# Antibody Fv candidates against the Prevotella maintenance system killer protein

A tryptophan on a strand marks the site. Next to it in sequence runs a short charged loop of arginine, glutamate and arginine, so one small patch offers a broad aromatic surface and both signs of charge. The target is the maintenance system killer protein from Prevotella, and the chain shown may be one domain of it. The binder is an antibody Fv, a heavy-chain and a light-chain variable domain.

Structures and binding outcomes alike are computed by a prediction model; none is measured in a laboratory. Numbering is sequential along each chain as shown.

Target sequence: MKQQVKSAIHLKDVQLFLDECQRKRERVWITALTSKGEIHQYDGWLVQSSHWRAGTHDFLNPVSRQIRKVRDVLIFSINGHPVYI

Starting design: VH: EVQLQESGPSLVKPSQTLSLTCSVTGDSNGLWRWSWIRKFPGNKLEYMGYIISIENTYYHPSLKSRISITRDTSKNQYYLQLNSVTTEDTATYYCARYTGYYWGQGTSVTVSS VL: DIVLTQSPATLSVTPGDSVSLSCRASQSVSDFLHWYQQKSHESPRLLIKYTSELASGIPSRFSGSGSGTDFTLSINSVETEDFGMYFCQQDKKEPYTFGGGTKLEIK

Folding the sequences together gives this model.
Amino acid sequence: MKQQVKSAIHLKDVQLFLDECQRKRERVWITALTSKGEIHQYDGWLVQSSHWRAGTHDFLNPVSRQIRKVRDVLIFSINGHPVYI
Amino acid sequence: EVQLQESGPSLVKPSQTLSLTCSVTGDSNGLWRWSWIRKFPGNKLEYMGYIISIENTYYHPSLKSRISITRDTSKNQYYLQLNSVTTEDTATYYCARYTGYYWGQGTSVTVSS
Amino acid sequence: DIVLTQSPATLSVTPGDSVSLSCRASQSVSDFLHWYQQKSHESPRLLIKYTSELASGIPSRFSGSGSGTDFTLSINSVETEDFGMYFCQQDKKEPYTFGGGTKLEIK
């Protein structure tokens, strides 16, 4: 088997994917920066809502029911793929 | 439109490795979870596992010692290997895009000597 | 593992009847319960996701209800094309599991 290499994904495609994940209620694995510059991991969260004009998505932890707003431009990894702008 | 097609042998001998390929068209980003599910004689379904990326896979615990799910992003293909098969692995094998909106046609695999 | 128990194993009905199919989970799956239809020689088809959300392209005679451990798929006025197998599936907790199925057949 060939060695697999992760490819980076453009933020625009991340945004489209997140919108479809919301419609499909698909869980996602993302890593993003907070406003304080801390790295947060959202492992297996649902996409609760999409805010196209604000450039954010709200993510729902299906176990704790916690909801977090994440700025799309601060997402740097999704489903194991680095994000670029 | 997303389309999935399974391919591989229809007959495998006991103790051998079953190797199946799922070929996908119509999905270019590679971000979805891709699943393998099998249906036994008698209409029992088993969720075998999924892959998101090379480092993010899930396997059913009863299969963990002998299953491998891998991908080739450049070919948009997903692979199932099941080692050390027995007649109890005789089933129809499906690949599917999670959450189950798109399924392949299924491929029937018989394990017998 | 979360065991999903479907009942009855077989339902024999005349087209036009309304029916309900049961799926009971051995522990709570919240609303992470999905329903599939599988006709002979076809792949499974998603009918209902997350307990009650009708999947795209599925006729409105199908509906889902329940929560936690007790779930129902309802078919209002069964049509001849509805005969086949019905499976519930949970994805609240790994391993994801399916019910044993209910066969809907013509009387």

On the target, the tryptophan is Trp29 and the charged loop is Arg25, Glu26 and Arg27. In the starting design, heavy-chain Leu31, Trp32, Arg33 and Ile52 cover Trp29, Phe17 and their neighbors, while the light chain faces the two arginines. This design is the first baseline.

## 1. Light-chain Glu53 to Ala

With light-chain Glu53 to Ala, the predicted hold of the binder on the target is unchanged. Glu53 sits in CDR-L2 and forms a salt bridge with target Arg25. Ala53 only rests against that arginine. Nearby, light-chain Lys49 now packs on Arg25 and pairs with target Glu26, and the backbone of heavy-chain Thr99 hydrogen-bonds to Glu26. Light-chain Asp31 already pairs with Arg25 in the baseline, so a second acid there is probably partly redundant. The baseline stays as it is.

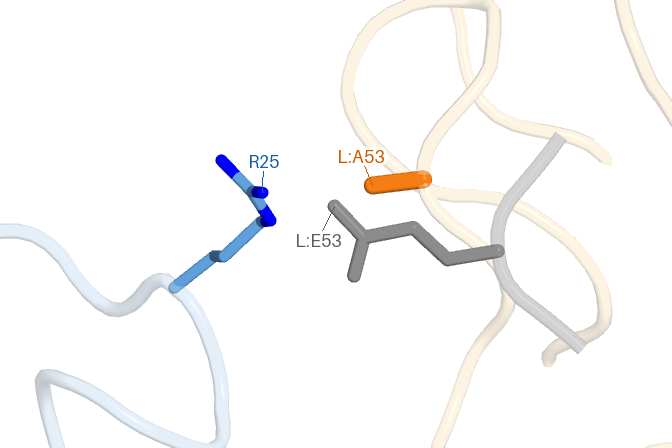
Close-up of light-chain Glu53 to Ala, with the old side chain gray, the new one orange and target Arg25 blue. The close-ups each come from a single predicted structure, whose polar contacts are dashed; only those that persist from model to model count as bonds in the text.

## 2. Heavy-chain Asn56 to Ile

In this model, heavy-chain Asn56 to Ile appears to leave the binder no better or worse at binding the target. Asn56, in CDR-H2, makes only slight contact with target Trp29. Ile56 packs against both Trp29 and Asn79, as a greasier side chain plausibly would. Elsewhere, heavy-chain Leu31 gives up its contact with target Ile9, which may offset the gain. The baseline is kept.

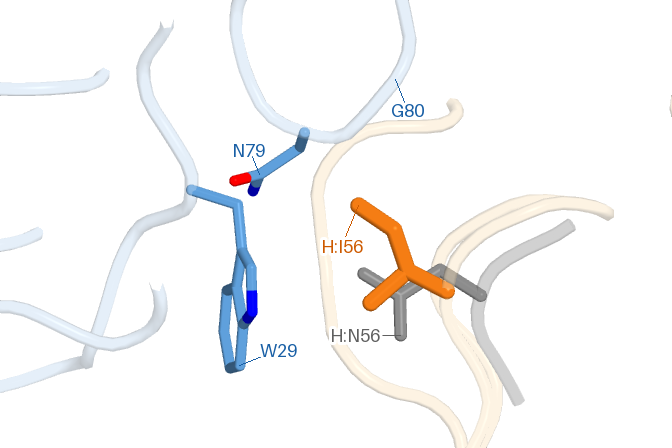
Close-up of heavy-chain Asn56 to Ile, with target Trp29, Asn79 and Gly80 drawn.

## 3. Light-chain Tyr96 to Arg

Here's the takeaway for light-chain Tyr96 to Arg: binding is predicted to deteriorate. In the baseline, Tyr96 of CDR-L3 hydrogen-bonds to target Arg27. With Arg96 the model settles on no reliable placement, so no new contacts can be read. A likely reason is charge: the replacement sets a positive side chain where a neutral one had faced a positive residue. The candidate is dropped and the baseline stands.

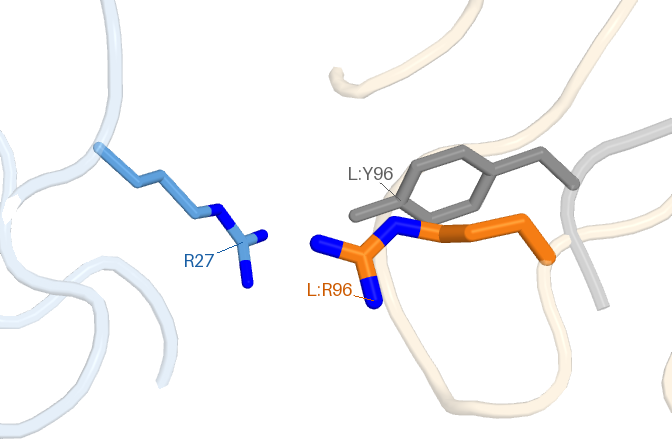
Close-up of light-chain Tyr96 to Arg, with target Arg27 drawn.

## 4. Heavy-chain Gly30 to Ser, heavy-chain Tyr98 to His, light-chain Ser30 to Asp

Heavy-chain Gly30 to Ser, heavy-chain Tyr98 to His and light-chain Ser30 to Asp, together / the target: favorable, with a large predicted gain. In CDR-H1, residue 30 grazes target His81 both before and after. In CDR-H3, residue 98 likewise stays at the fringe of target Glu26. The clearest change is in CDR-L1, where Ser30 has no steady contact and Asp30 forms a salt bridge with target Arg65. The backbone of light-chain Lys92 also gains a hydrogen bond to target Arg27.

The new pairing of opposite charges is a plausible contributor, but the three replacements are never tested apart, so the credit stays shared. This candidate becomes the baseline.

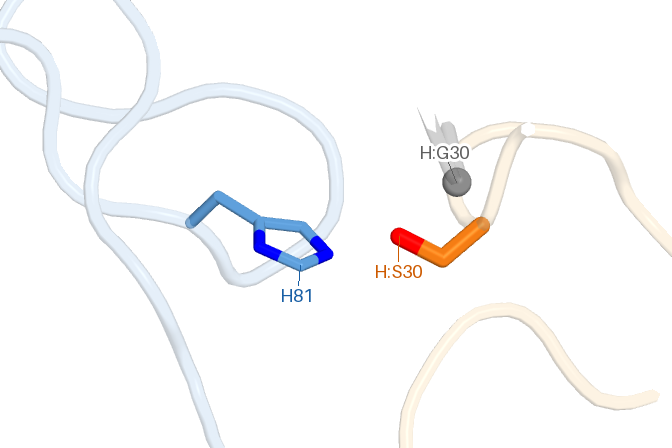
Close-up of heavy-chain Gly30 to Ser, with target His81 drawn.

## 5. Heavy-chain Arg33 to Lys

Heavy-chain Arg33 to Lys is likely a setback, and the model makes it a large one. Arg33, in CDR-H1, forms a salt bridge with target Glu26 and packs on Trp29, despite lying close to the like-charged Arg27. With Lys33 no trustworthy pose emerges, so its contacts are unknown. Lysine keeps the positive charge, which suggests that charge alone is not enough; arginine's larger, flatter end group may be what lets one side chain serve both the acid and the aromatic ring. The baseline is unchanged.

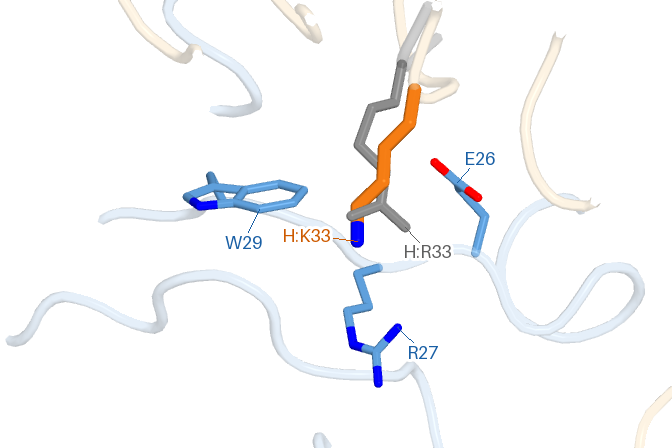
Close-up of heavy-chain Arg33 to Lys, the variant laid onto the earlier design's pose, with target Glu26, Arg27 and Trp29 drawn.

## 6. Light-chain Lys92 to Leu

Light-chain Lys92 to Leu on the target: probable improvement. Residue 92 lies in CDR-L3, and its backbone hydrogen bond to target Arg27 is present before and after. What changes is the side chain. Lys92 sits close to target Arg65, positive near positive, whereas Leu92 packs on target Pro62. Removing a like charge and adding a nonpolar contact probably both help. This candidate is carried forward as the new baseline.

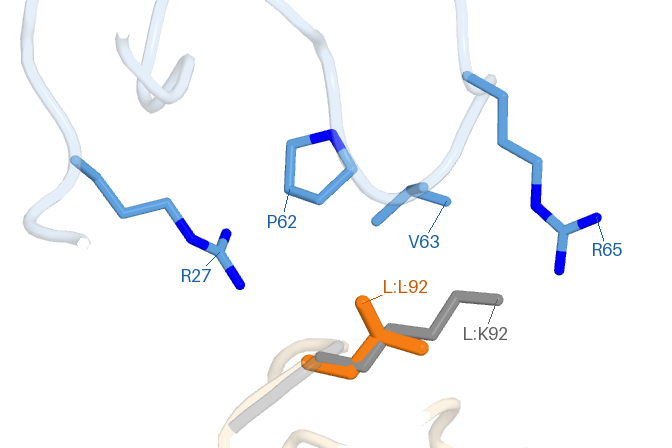
Close-up of light-chain Lys92 to Leu, with target Arg27, Pro62, Val63 and Arg65 drawn.

## 7. Heavy-chain Ile52 to Thr

With heavy-chain Ile52 to Thr, the predicted hold of the binder on the target loosens severely. Ile52, in CDR-H2, packs on target Trp29 and Asn79. For Thr52 the model finds no dependable placement, so there are no new contacts to compare. Threonine brings a polar hydroxyl to a spot that rests against an aromatic ring, and that polarity is a likely cost. The baseline stays.

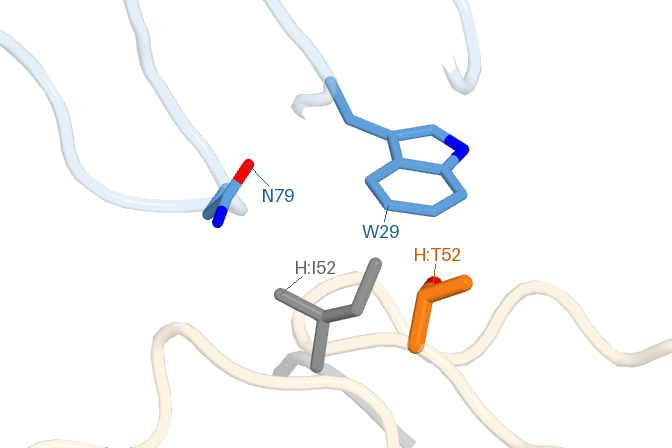
Close-up of heavy-chain Ile52 to Thr, with target Trp29 and Asn79 drawn.

## 8. Heavy-chain Asn56 to Ser

In this model, heavy-chain Asn56 to Ser appears to leave the binder no better or worse at binding the target. In the current baseline Asn56 packs on target Trp29. The shorter Ser56 loses that contact and only grazes Gly80. As with isoleucine at this position, a changed contact brings no predicted change in binding, which suggests that position 56 contributes little. The baseline is retained.

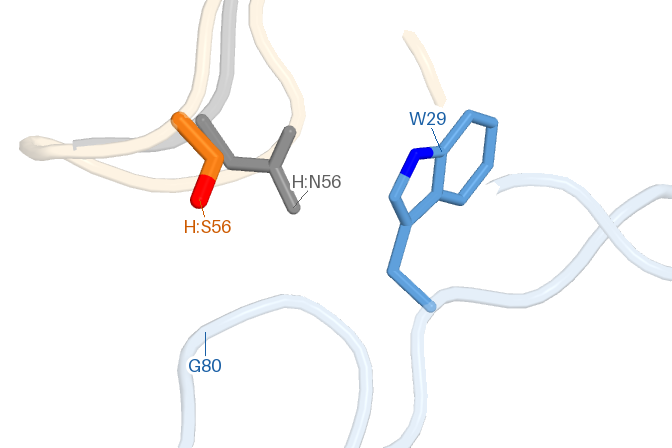
Close-up of heavy-chain Asn56 to Ser, with target Trp29 and Gly80 drawn.

## 9. Heavy-chain Ile52 to Val

Here's the takeaway for heavy-chain Ile52 to Val: binding is predicted to improve. Val52 packs on the same two target residues as Ile52, Trp29 and Asn79, so the listed contacts do not show where the gain comes from. The comparison with threonine is more telling. Valine and threonine are close in size, yet only valine is nonpolar, which points to polarity as the likely problem with Thr52. The valine candidate becomes the baseline.

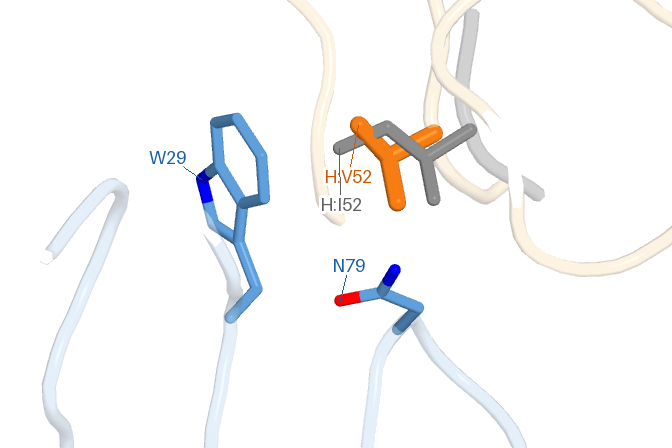
Close-up of heavy-chain Ile52 to Val, with target Trp29 and Asn79 drawn.

## 10. Heavy-chain Asn56 to Trp, light-chain Asp31 to Leu, light-chain Leu92 to Glu

Heavy-chain Asn56 to Trp, light-chain Asp31 to Leu and light-chain Leu92 to Glu, together / the target: unfavorable, with a large predicted loss. In the baseline, Asn56 packs on target Trp29, Asp31 of CDR-L1 forms a salt bridge with Arg25, and Leu92 packs on Pro62 while its backbone bonds to Arg27. The model offers no reliable pose for the triple replacement. Leucine cannot replace the charge of Asp31, and glutamate gives up a nonpolar side chain beside Pro62; either could hurt, but nothing here separates the three. The baseline stands.

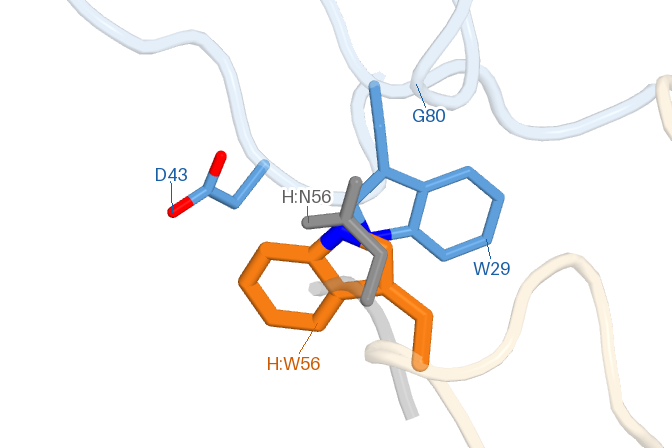
Close-up of heavy-chain Asn56 to Trp, with target Trp29, Asp43 and Gly80 drawn.

## 11. Heavy-chain Leu31 to Ala, light-chain Asp31 to Tyr, light-chain Tyr96 to Phe

The combination of heavy-chain Leu31 to Ala, light-chain Asp31 to Tyr and light-chain Tyr96 to Phe is likely a setback. Leu31, in CDR-H1, packs on target Ile9, Phe17 and His81, and its backbone bonds to Asn79; Ala31 keeps no steady contact. Light-chain Tyr31 still packs on Arg25 but loses the salt bridge made by Asp31. Residue 96 only grazes Arg27 either way.

The pose also shifts. Heavy-chain Trp32 leaves Glu20 and Lys24 for Cys21, Asn79 and the backbone of Arg27, and heavy-chain Arg33 loses its salt bridge with Glu26. The lost contacts fit the predicted decline, though no single replacement can be blamed. The baseline is kept.

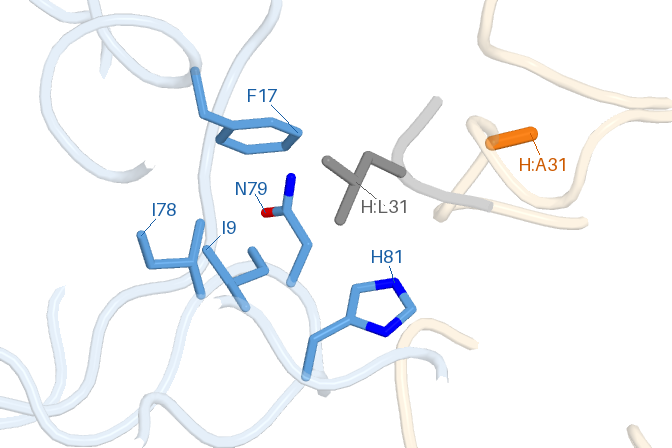
Close-up of heavy-chain Leu31 to Ala, with target Ile9, Phe17, Ile78, Asn79 and His81 drawn.

## 12. Light-chain Leu92 to Tyr

Light-chain Leu92 to Tyr on the target: probable impairment. Yet the contacts look richer. Tyr92 keeps the backbone hydrogen bond to target Arg27 and the packing on Pro62, then adds contact with Val63 and a side-chain hydrogen bond to the backbone of Pro62. Heavy-chain Ser30 also gains a hydrogen bond to His81. The contacts do not explain the loss; at most, tyrosine's greater bulk may suit this spot less well than leucine. The baseline remains in place.

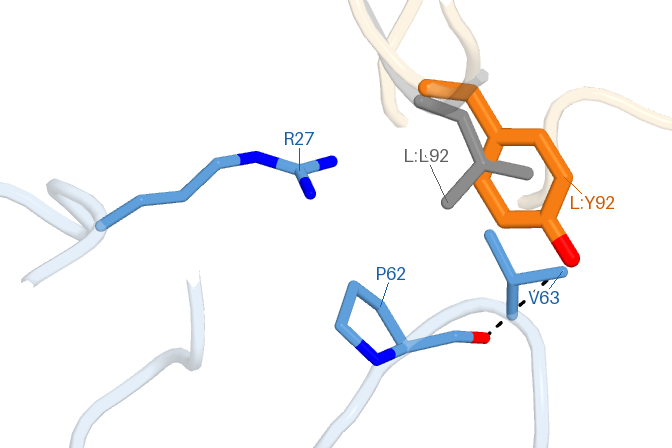
Close-up of light-chain Leu92 to Tyr, with target Arg27, Pro62 and Val63 drawn.

## 13. Light-chain Tyr96 to Ile

With light-chain Tyr96 to Ile, the predicted hold of the binder on the target loosens. Tyr96 makes only slight contact with target Arg27 in this baseline, and Ile96 makes none that lasts. Farther off, heavy-chain Trp32 loses its packing on Lys24 and heavy-chain Thr99 its packing on Glu26, while heavy-chain Ser30 gains a hydrogen bond to His81. Isoleucine lacks both the ring and the hydroxyl of tyrosine, but so slight a direct contact explains the result only in part. The baseline is unchanged.

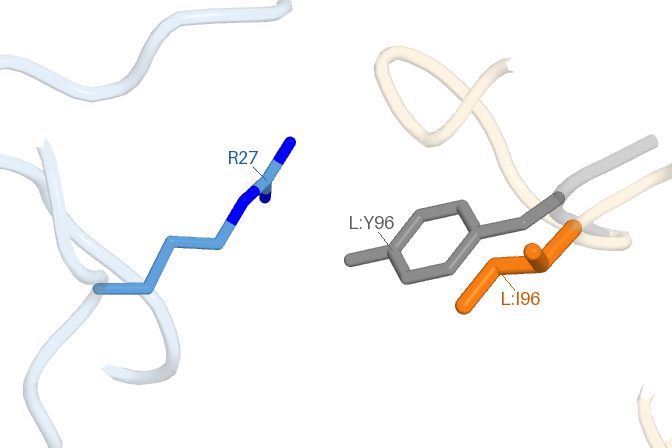
Close-up of light-chain Tyr96 to Ile, with target Arg27 drawn.

## 14. Heavy-chain Leu31 to Gln

In this model, heavy-chain Leu31 to Gln appears to leave the binder no better or worse at binding the target. Gln31 still packs on target Phe17 and His81 and keeps the backbone hydrogen bond to Asn79. It gives up Ile9, while heavy-chain Trp32 picks up a contact with Cys21. Glutamine is polar but similar in length to leucine, so reach may matter more here than a purely nonpolar character. The baseline holds its place.

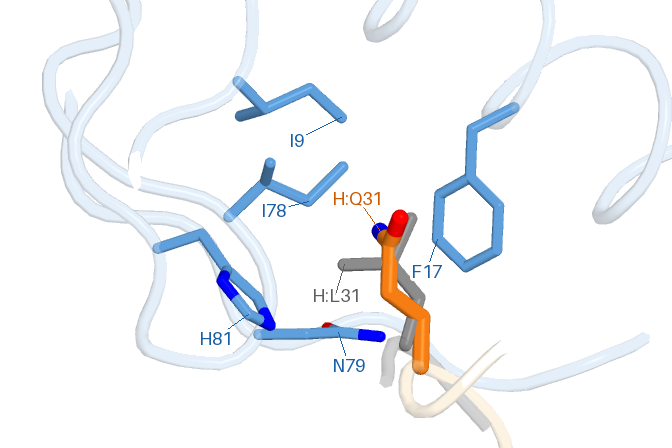
Close-up of heavy-chain Leu31 to Gln, with target Ile9, Phe17, Ile78, Asn79 and His81 drawn.

## 15. Light-chain Tyr50 to Trp

Here's the takeaway for light-chain Tyr50 to Trp: binding is predicted to hold steady. Tyr50, in CDR-L2, packs on target Arg25 and its side chain hydrogen-bonds to that residue's backbone. Trp50 keeps the packing and loses the bond, while heavy-chain Ser30 gains a hydrogen bond to His81. A large aromatic against Arg25 seems to be enough at this position. The baseline does not change.

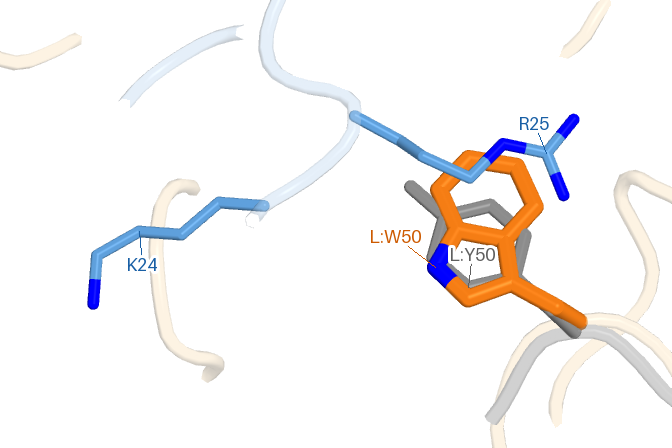
Close-up of light-chain Tyr50 to Trp, with target Lys24 and Arg25 drawn.

## 16. Heavy-chain Val52 to Asp, heavy-chain Glu55 to Arg, light-chain Leu92 to Tyr

Heavy-chain Val52 to Asp, heavy-chain Glu55 to Arg and light-chain Leu92 to Tyr, together / the target: unfavorable, again with a large predicted loss. The binder adopts a different pose. Val52 packs on target Trp29 and Asn79, but Asp52 finds no steady contact. Glu55, also in CDR-H2, has no steady partner in the baseline; Arg55 hydrogen-bonds to target Gln4 but lies near the like-charged Lys6. Tyr92 loses everything Leu92 had. A charged residue in place of Val52 is a plausible cause, though the three replacements cannot be separated. The baseline stays.

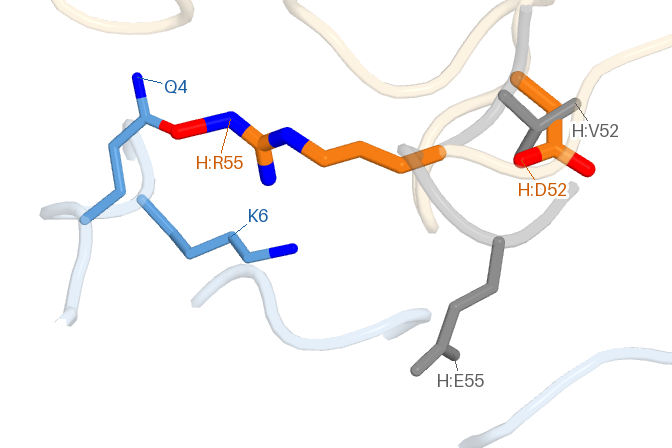
Close-up of heavy-chain Val52 to Asp and Glu55 to Arg, the old binder laid onto the new pose, with target Gln4 and Lys6 drawn.

## The final design

The best candidate is the one with heavy-chain Val52 from section 9. It differs from the starting design by heavy-chain Ser30, Val52 and His98 and light-chain Asp30 and Leu92, and it is predicted to bind far better than that start. Whether it binds in reality is unknown.

Final design: VH: EVQLQESGPSLVKPSQTLSLTCSVTGDSNSLWRWSWIRKFPGNKLEYMGYIVSIENTYYHPSLKSRISITRDTSKNQYYLQLNSVTTEDTATYYCARHTGYYWGQGTSVTVSS VL: DIVLTQSPATLSVTPGDSVSLSCRASQSVDDFLHWYQQKSHESPRLLIKYTSELASGIPSRFSGSGSGTDFTLSINSVETEDFGMYFCQQDLKEPYTFGGGTKLEIK

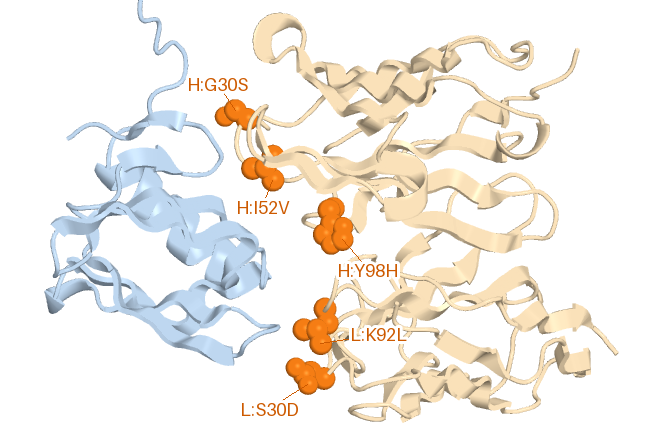
The whole final complex, target pale blue and binder pale orange, with the side chains that differ from the start shown as orange spheres.

## What this target wants from a binder

The predictions favor a nonpolar core on the heavy chain, ringed by well-placed charges. Against Trp29 and Asn79, heavy-chain position 52 favors a compact, branched, nonpolar side chain: valine does better than isoleucine, threonine fails badly, and aspartate appears only in a failed combination. Heavy-chain Arg33 looks hard to replace, since even lysine is predicted to cost a great deal. Heavy-chain position 31 accepts leucine or glutamine over Phe17 and His81; alanine loses these contacts, but was tried only alongside other changes.

On the light chain, acids suit the target's arginines. Asp30 pairs with Arg65 and Asp31 with Arg25, though neither was tested alone, and Glu53 appears dispensable. Position 92 favors leucine beside Pro62 over lysine or tyrosine. Position 96 favors tyrosine over arginine or isoleucine, for reasons the contacts show only partly. Position 50 needs a large aromatic, tyrosine or tryptophan, as far as it has been tested. Heavy-chain position 56 tolerates asparagine, isoleucine or serine.

What the predictions advise against is polarity at heavy-chain position 52 and added positive charge facing Arg27 or Arg65. They also warn against judging a candidate by its number of contacts alone, as light-chain Tyr92 shows.